The starting design is a 68-residue minibinder that lies across the β-sheet of its target, a nuclear transport factor 2 family protein from Rhodobacterales. All structures and binding outcomes described here are computed predictions, and none comes from an assay.

Target sequence: MICATPLSETGPRALSRVLVLSLALIGAGAQAQEASTPVTEPDTVPLIEPSYATALIRDVLAAVNHGNCTGNYTVLRDHAAPDFALANDPTRLAGLFTTLRTERLDLLQAMVVDPVILQGDLSPSGQELRLTGYVPLQPRHVSFDLVFGQEGRRWLLLGISVGAFDPIEPPPAE

Starting design: MILKNGKVPLSEEEKEEIKKIIRERGVRIGKFIYNGTTEEEYVFYFKEKNRLGILSDNDDLFVFRVEQ

Predicted complex (target, then binder):
């Protein structure tokens, strides 16, 4: 596994608070749906598209990979939901990934290998999303069980488990 | 509301047998950190049936078919 050493600096320059997020802004909230009479069935009450679920999974696995490469899991902690970040220190988080480090499993592959989502659940309130599945990485598959909580328009990590297992090879294609 | 449901349907008898296997064989135990709580989450791969099982401390069992 090839991991880069983070750069260090002697001191911040003046940007003591760059909290500026590109605010968004653009309106366009697409609530242009006509008040159609079909509002009678709740057919889609989570609006989480599969591609967005993939992005959430990859985002978490990338943060784990960075921790595995550098020994620093503070980014994983601070990228998560506030309550999760306050309740978990980086050493506790690092313990979840010992197998991945010991076996030198390269999670960078997750950026190009699609995850297989085996179960995706949205809580009745719509405030928590759980994604369970695996990424068919080599040499071993990596399982994930992730919980996200909604914070405004973002889904932030609340729960995590990651493991590894050996797949059964599929039959050769003819 | 479920985005995807890949659970294998199991009878209660089958669930109890799988739970017993997971607890007895001492298979690789996953830790699940949720918010500030750590719970035991037993992750087990049933190689013979190509299935992934997850058993939590509250005795919830989910078994999924791993695609080939």
């Amino acid at each position: 596994m090839i991991c880069a050493t983070p750069l260090s600096e002697t001191g911040p320059r003046a940007l003591s608070r760059v909290l500026v997020l590109s605010l968004a802004l653009i309106g366009a909230g697409a609530q242009a749906q006509e008040a159609s009479t079909p509002v009678t069935e709740p057919d889609t009450v989570p609006l989480i598209e599969p591609s967005y679920a993939t992005a959430l999974i990859r985002d978490v696995l990338a943060a784990v990979n960075h921790g595995n490469c550098t020994g620093n899991y503070t980014v994983l902690r601070d990228h998560a939901a506030p309550d999760f970040a306050l309740a978990n220190d980086p050493t506790r988080l690092a313990g979840l990934f010992t197998t991945l480090r010991t076996e030198r499993l390269d999670l960078l592959q997750a950026m190009v290998v699609d995850p297989v989502i085996l179960q995706g659940d949205l809580s009745p309130s719509g405030q928590e999303l759980r994604l369970t599945g695996y990424v068919p990485l080599q040499p071993r598959h990596v399982s994930f069980d992730l919980v996200f909580g909604q914070e405004g328009r973002r889904w932030l990590l609340l729960g995590i488990s990651v493991g590894a297992f050996d797949p059964i090879e599929p039959p050769p294609a003819e | 509301m479920i985005l995807k449901n890949g659970k294998v349907p199991l009878s209660e008898e089958e669930k109890e047998e799988i739970k017993k296997i997971i607890r007895e064989r001492g298979v690789r135990i996953g830790k699940f950190i949720y918010n500030g709580t750590t719970e035991e989450e037993y992750v087990f791969y049933f190689k013979e049936k190509n299935r992934l099982g997850i058993l939590s401390d509250n005795d919830d069992l989910f078994v999924f078919r791993v695609e080939q």

The binder's K4 and G6 pair backbone to backbone with target G120 and L118, while its I33 and N35 do the same with target I160 and L158. Binder F32, Y34 and F64 rest on the sheet, where the target's R130 and D145 form a charged patch amid hydrophobic surface. Each variant is made from, and compared with, the best design so far, called the working design. All replacements are in the binder.

The first variant combines L3→Y and N35→F. L3 lies against target G120 and L129, and the N35 backbone hydrogen-bonds to target N88 and L158. The pair is predicted to impair binding severely. No reliable pose emerges, so contacts cannot show which replacement is responsible.

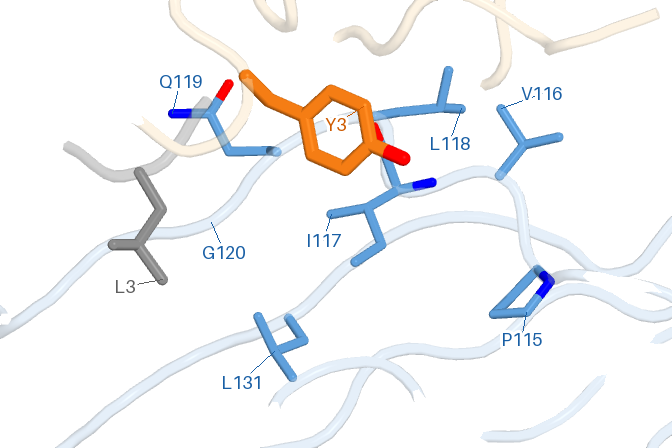
L3→Y overlaid on the earlier pose near target I117 to G120, with the old side chain gray, the new one orange and target residues blue. Here and below, any dashes link polar atoms that lie close in one sampled model; the text counts only contacts that most of the models share.

K7→T and G36→E alter a lysine resting on target Q119 and a glycine grazing target A87 and R92. Predicted recognition of the target is intact. The pose shifts, but both new residues only brush the same partners, suggesting that neither contributes much. The starting design is retained.

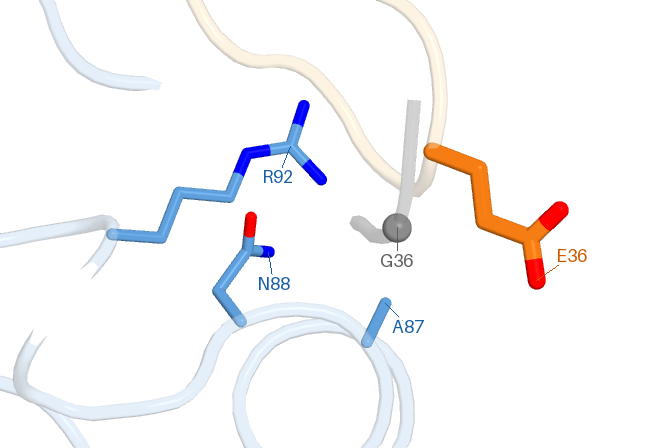
G36→E beside target A87, N88 and R92.

F62→R and E67→K replace a strand residue with no steady contact and a loop residue that skims target Y134. The calculations indicate that the pair favors complex formation, and both enter the working design. R62 hydrogen-bonds to target Q119 and T132 and forms a salt bridge with D145, while the K67 backbone bonds to target Y134. Arginine's reach into the polar patch plausibly outweighs repulsion from target R130, although neither replacement is tested alone.

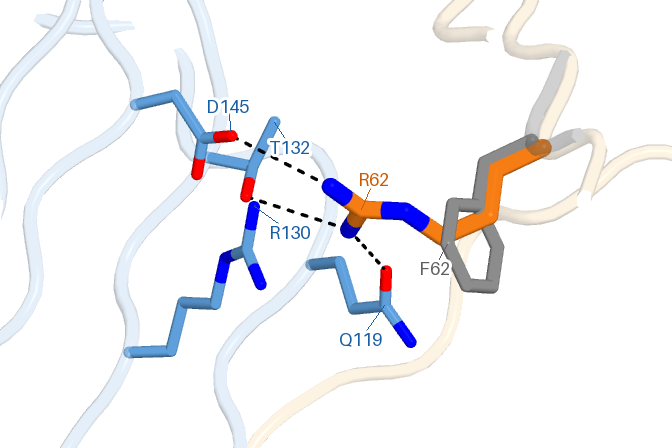
F62→R among target Q119, R130, T132 and D145.

K67→N changes the residue whose backbone now bonds to target Y134. The predicted affinity holds steady. N67 makes no lasting contact, which suggests that the bond is dispensable and that R62 mattered more in the preceding pair. K67 stays.

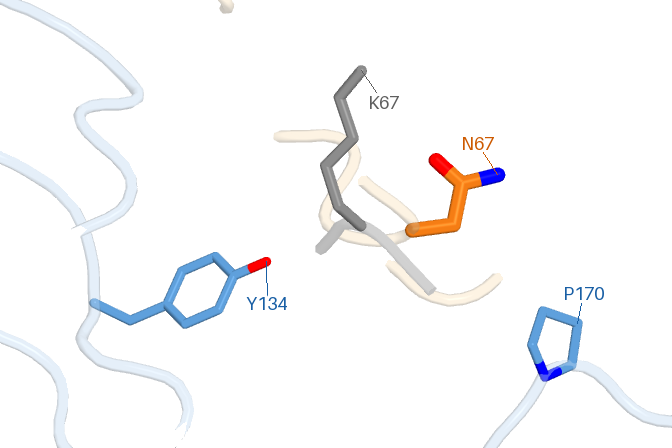
K67→N near target Y134 and P170.

Q68→M alters the binder's last residue, which has no stable partner. The computed consequence is preserved binding. Methionine merely grazes target E169, probably burying too little surface to matter, and is not adopted.

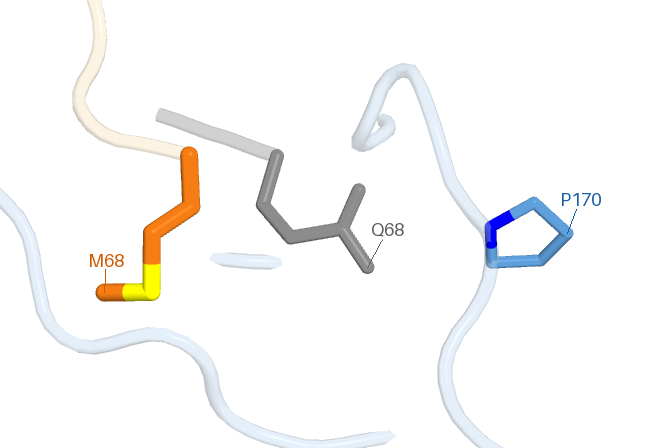
Q68→M near target P170.

N35→F, now alone, replaces the loop residue whose backbone bonds to target N88 and L158. The model reports greatly impaired binding, with no dependable pose. This replacement could therefore account for the first variant's result without L3→Y. Asparagine may support a loop shape that a bulky hydrophobic residue cannot.

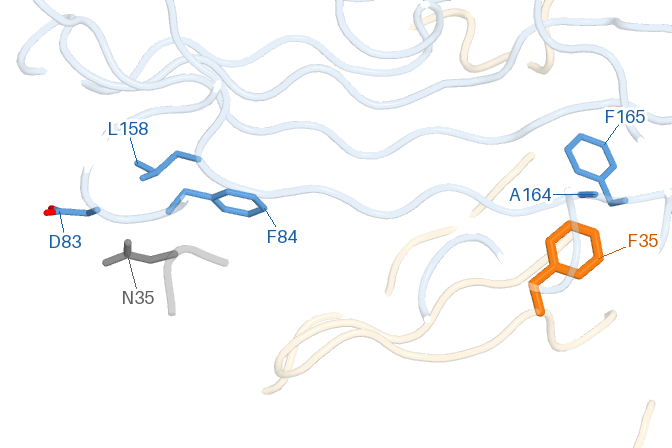
N35→F overlaid on the earlier pose near target D83, F84 and L158.

K7→Q and N35→V change the lysine against target Q119 and the same asparagine beside target N88 and L158. Together they are expected to impair binding sharply, and the binder again cannot be placed with confidence. Position 35 is the likelier cause, since β-branched valine is poorly suited to many turns that asparagine fits.

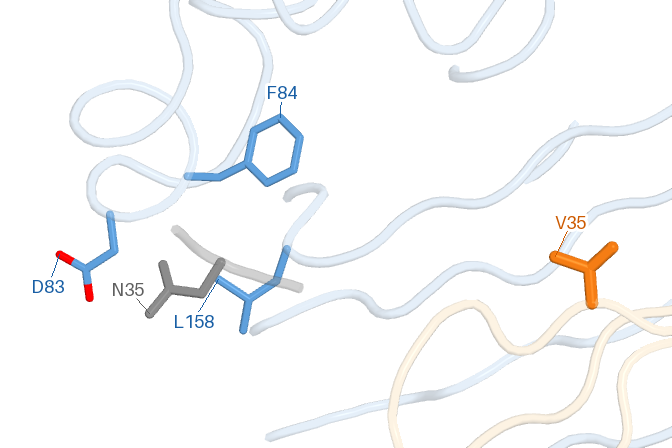
N35→V overlaid on the earlier pose near target D83, F84 and L158.

R28→K exchanges a loop arginine that lay near the like-charged target R140 at the start but has no steady contact in the working design. Predicted recognition is far better, and K28 is carried forward. The lysine has no steady partner either. Elsewhere, binder Y34 gains contact with target G159 and binder E41 bonds to target S161, while binder N35 loses both backbone bonds and V66 leaves target Y134. These contacts do not explain so large a gain, but they suggest that N35 matters for something beyond its bonds to the target.

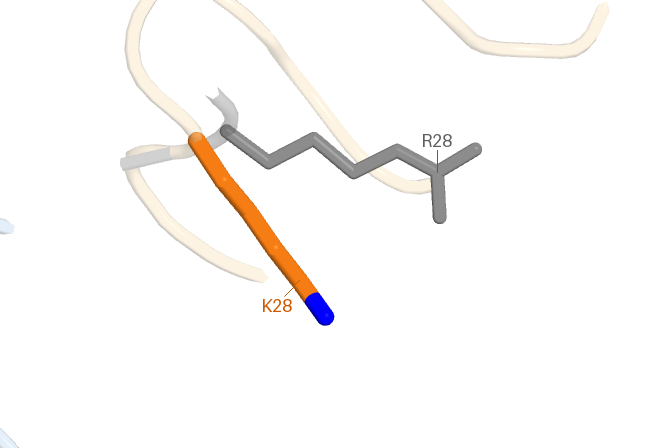
R28→K, with no target residue close enough to be drawn.

K4→I and N50→I replace a residue backbone-paired with target G120 and a strand residue with no regular partner. The calculations indicate that they strongly disfavor complex formation. The pose shifts, leaving I4 only brushing target Q119 and G120, and I50 grazing target I168. The pairing with G120 is gone, as are binder R62's links to target T132 and D145. These losses probably explain the decline, though neither replacement can be singled out.

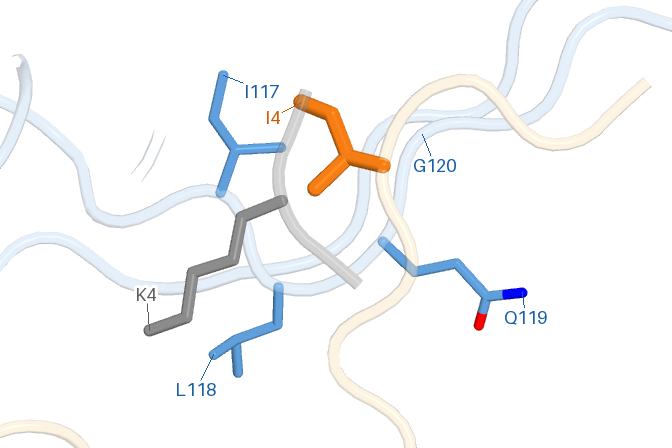
K4→I near target I117 to G120, with the old binder overlaid on the new pose.

K31→P and E41→Q come next. The K31 backbone bonds to target S161, as does E41, which also forms a salt bridge with target R130 but sits close to the acidic D145. The predicted affinity improves, and both join the working design. Q41 hydrogen-bonds to target D145 and S161, while P31 lightly touches target L96, I160 and S161. Turning a repulsion into a hydrogen bond may be worth more than the salt bridge, and proline may stiffen the loop, but their contributions are not separated.

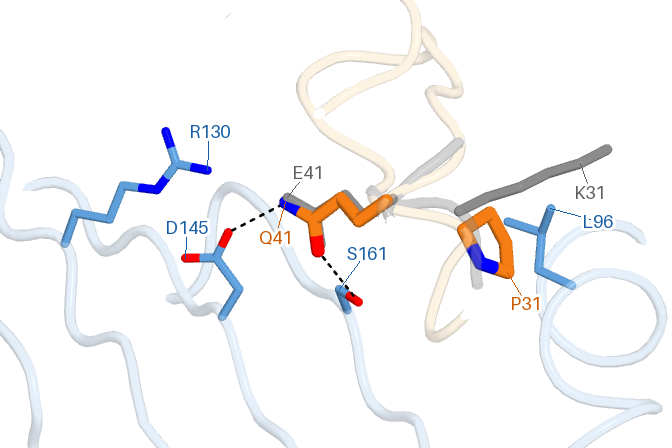
E41→Q and K31→P with target L96, R130, D145 and S161.

I33→F and Q68→M alter a strand residue that meets target L96 and pairs with I160, and the terminus, now resting on target P171. The modelled consequence is preserved binding. F33 keeps those interactions and adds target F84, A87 and N88, but M68 has no steady contact and binder T38 loses its bond to target R92. Gains and losses may cancel, and neither replacement is kept.

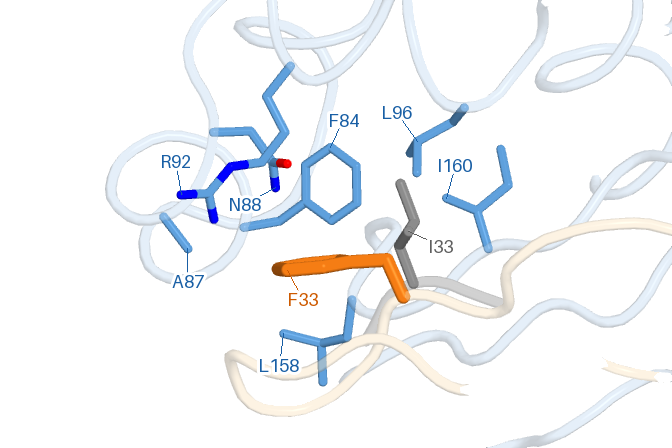
I33→F among target F84, A87, N88, L96 and I160.

F32→W and N35→L replace a ring lying on target R130, D145, V147, I160 and S161, and an asparagine now just grazing target D83 and L158. The model reports severely impaired binding and offers no trustworthy pose. This fits the other hydrophobic replacements of N35, although tryptophan may also crowd the sheet.

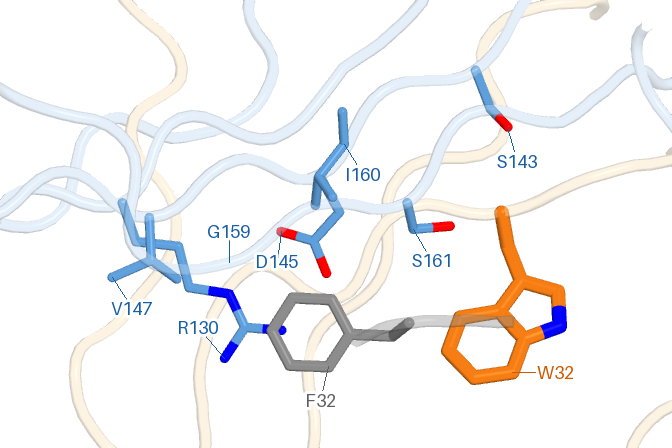
F32→W overlaid on the earlier pose near target R130, D145, V147 and S161.

T37→K changes a strand residue in marginal contact with target R92. It is predicted to make no difference to binding. The lysine finds no partner, presumably remaining in solvent, and T37 stays.

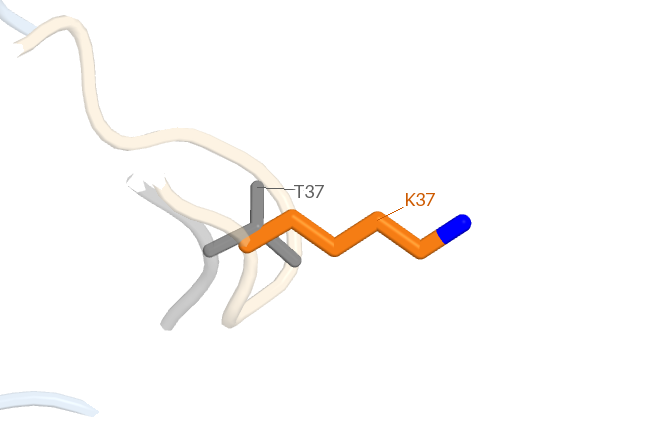
T37→K, with no target residue near enough to be shown.

N5→D and K7→Q both border target Q119, which N5 skims and the K7 backbone hydrogen-bonds to. Computed recognition is intact. D5 brushes target L118 and Q119, Q7 lies against Q119 and bonds to it, and binder K4 gains a bond to the target I117 backbone. Such polar contacts may gain little over contact with water, and the working design is unchanged.

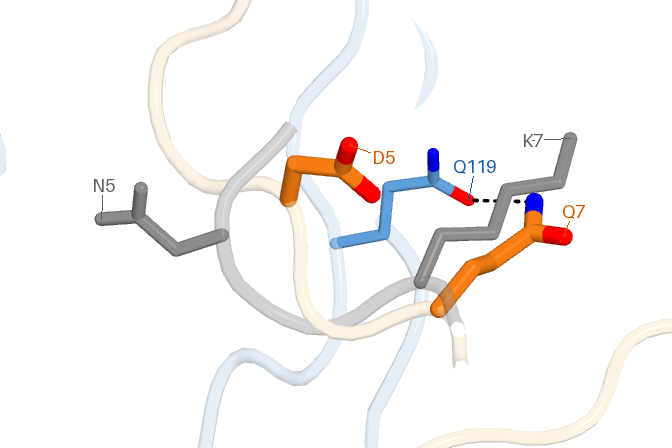
K7→Q and N5→D beside target Q119.

K4→T and F32→H change the residue paired with target G120 and the ring covering target V147 and its neighbors. The calculations indicate that they are neutral toward complex formation, and neither is adopted. T4 keeps the pairing and lies along target I117 to Q119. H32 loses target R130 and V147 but still meets D145, I160 and S161, and bonds to the D145 backbone. Intact backbone pairing and a ring of similar size may be enough.

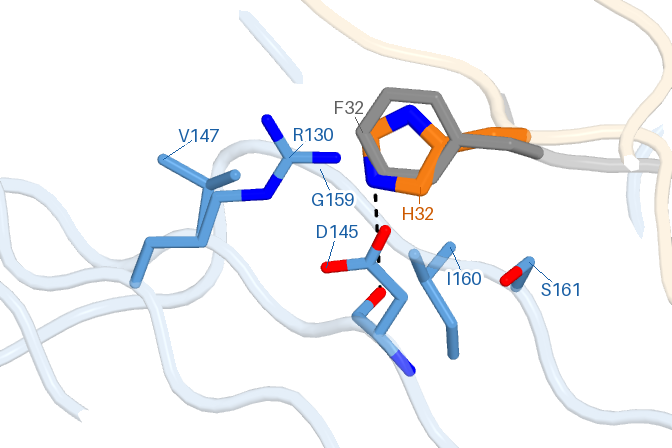
F32→H among target R130, D145, V147, I160 and S161.

Y45→F removes the hydroxyl from a strand residue resting on target I168 and E169. The predicted affinity holds steady. F45 still contacts target I168, suggesting that the hydroxyl adds little, and Y45 is retained.

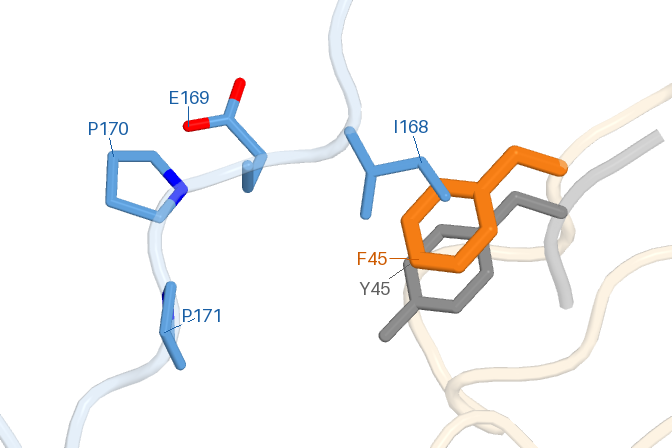
Y45→F beside target I168 to P171.

The best design overall carries R28→K, K31→P, E41→Q, F62→R and E67→K. It is predicted to bind far better than the start, with a confidently modelled interface.

Final design: MILKNGKVPLSEEEKEEIKKIIRERGVKIGPFIYNGTTEEQYVFYFKEKNRLGILSDNDDLRVFRVKQ

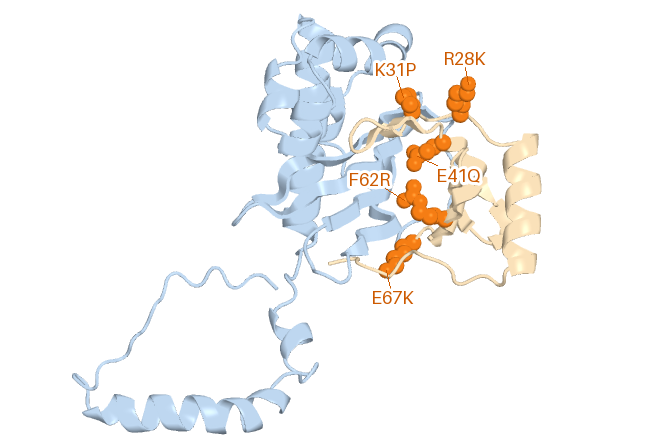
The final complex, with the target pale blue, the binder pale orange and side chains that differ from the start as orange spheres.

Against this target, the predictions favor a binder that pairs its backbone with target L118, G120 and I160, here through positions 6, 4 and 33. Rings at binder positions 32, 34 and 64 cover the sheet, a hydrophobic residue at 33 meets target L96, and a ring at 45 rests on target I168. Around target D145, they favor complementary polar side chains, arginine at 62 and neutral glutamine at 41, though each arrived with a second replacement. They also strongly prefer lysine to arginine at binder position 28, for reasons the contacts leave unclear. The changes tried at binder positions 5, 36, 37 and 68 offer little. The predictions argue against hydrophobic replacements of binder N35, and against placing isoleucine at both 4 and 50, which unseats the backbone pairing with target G120.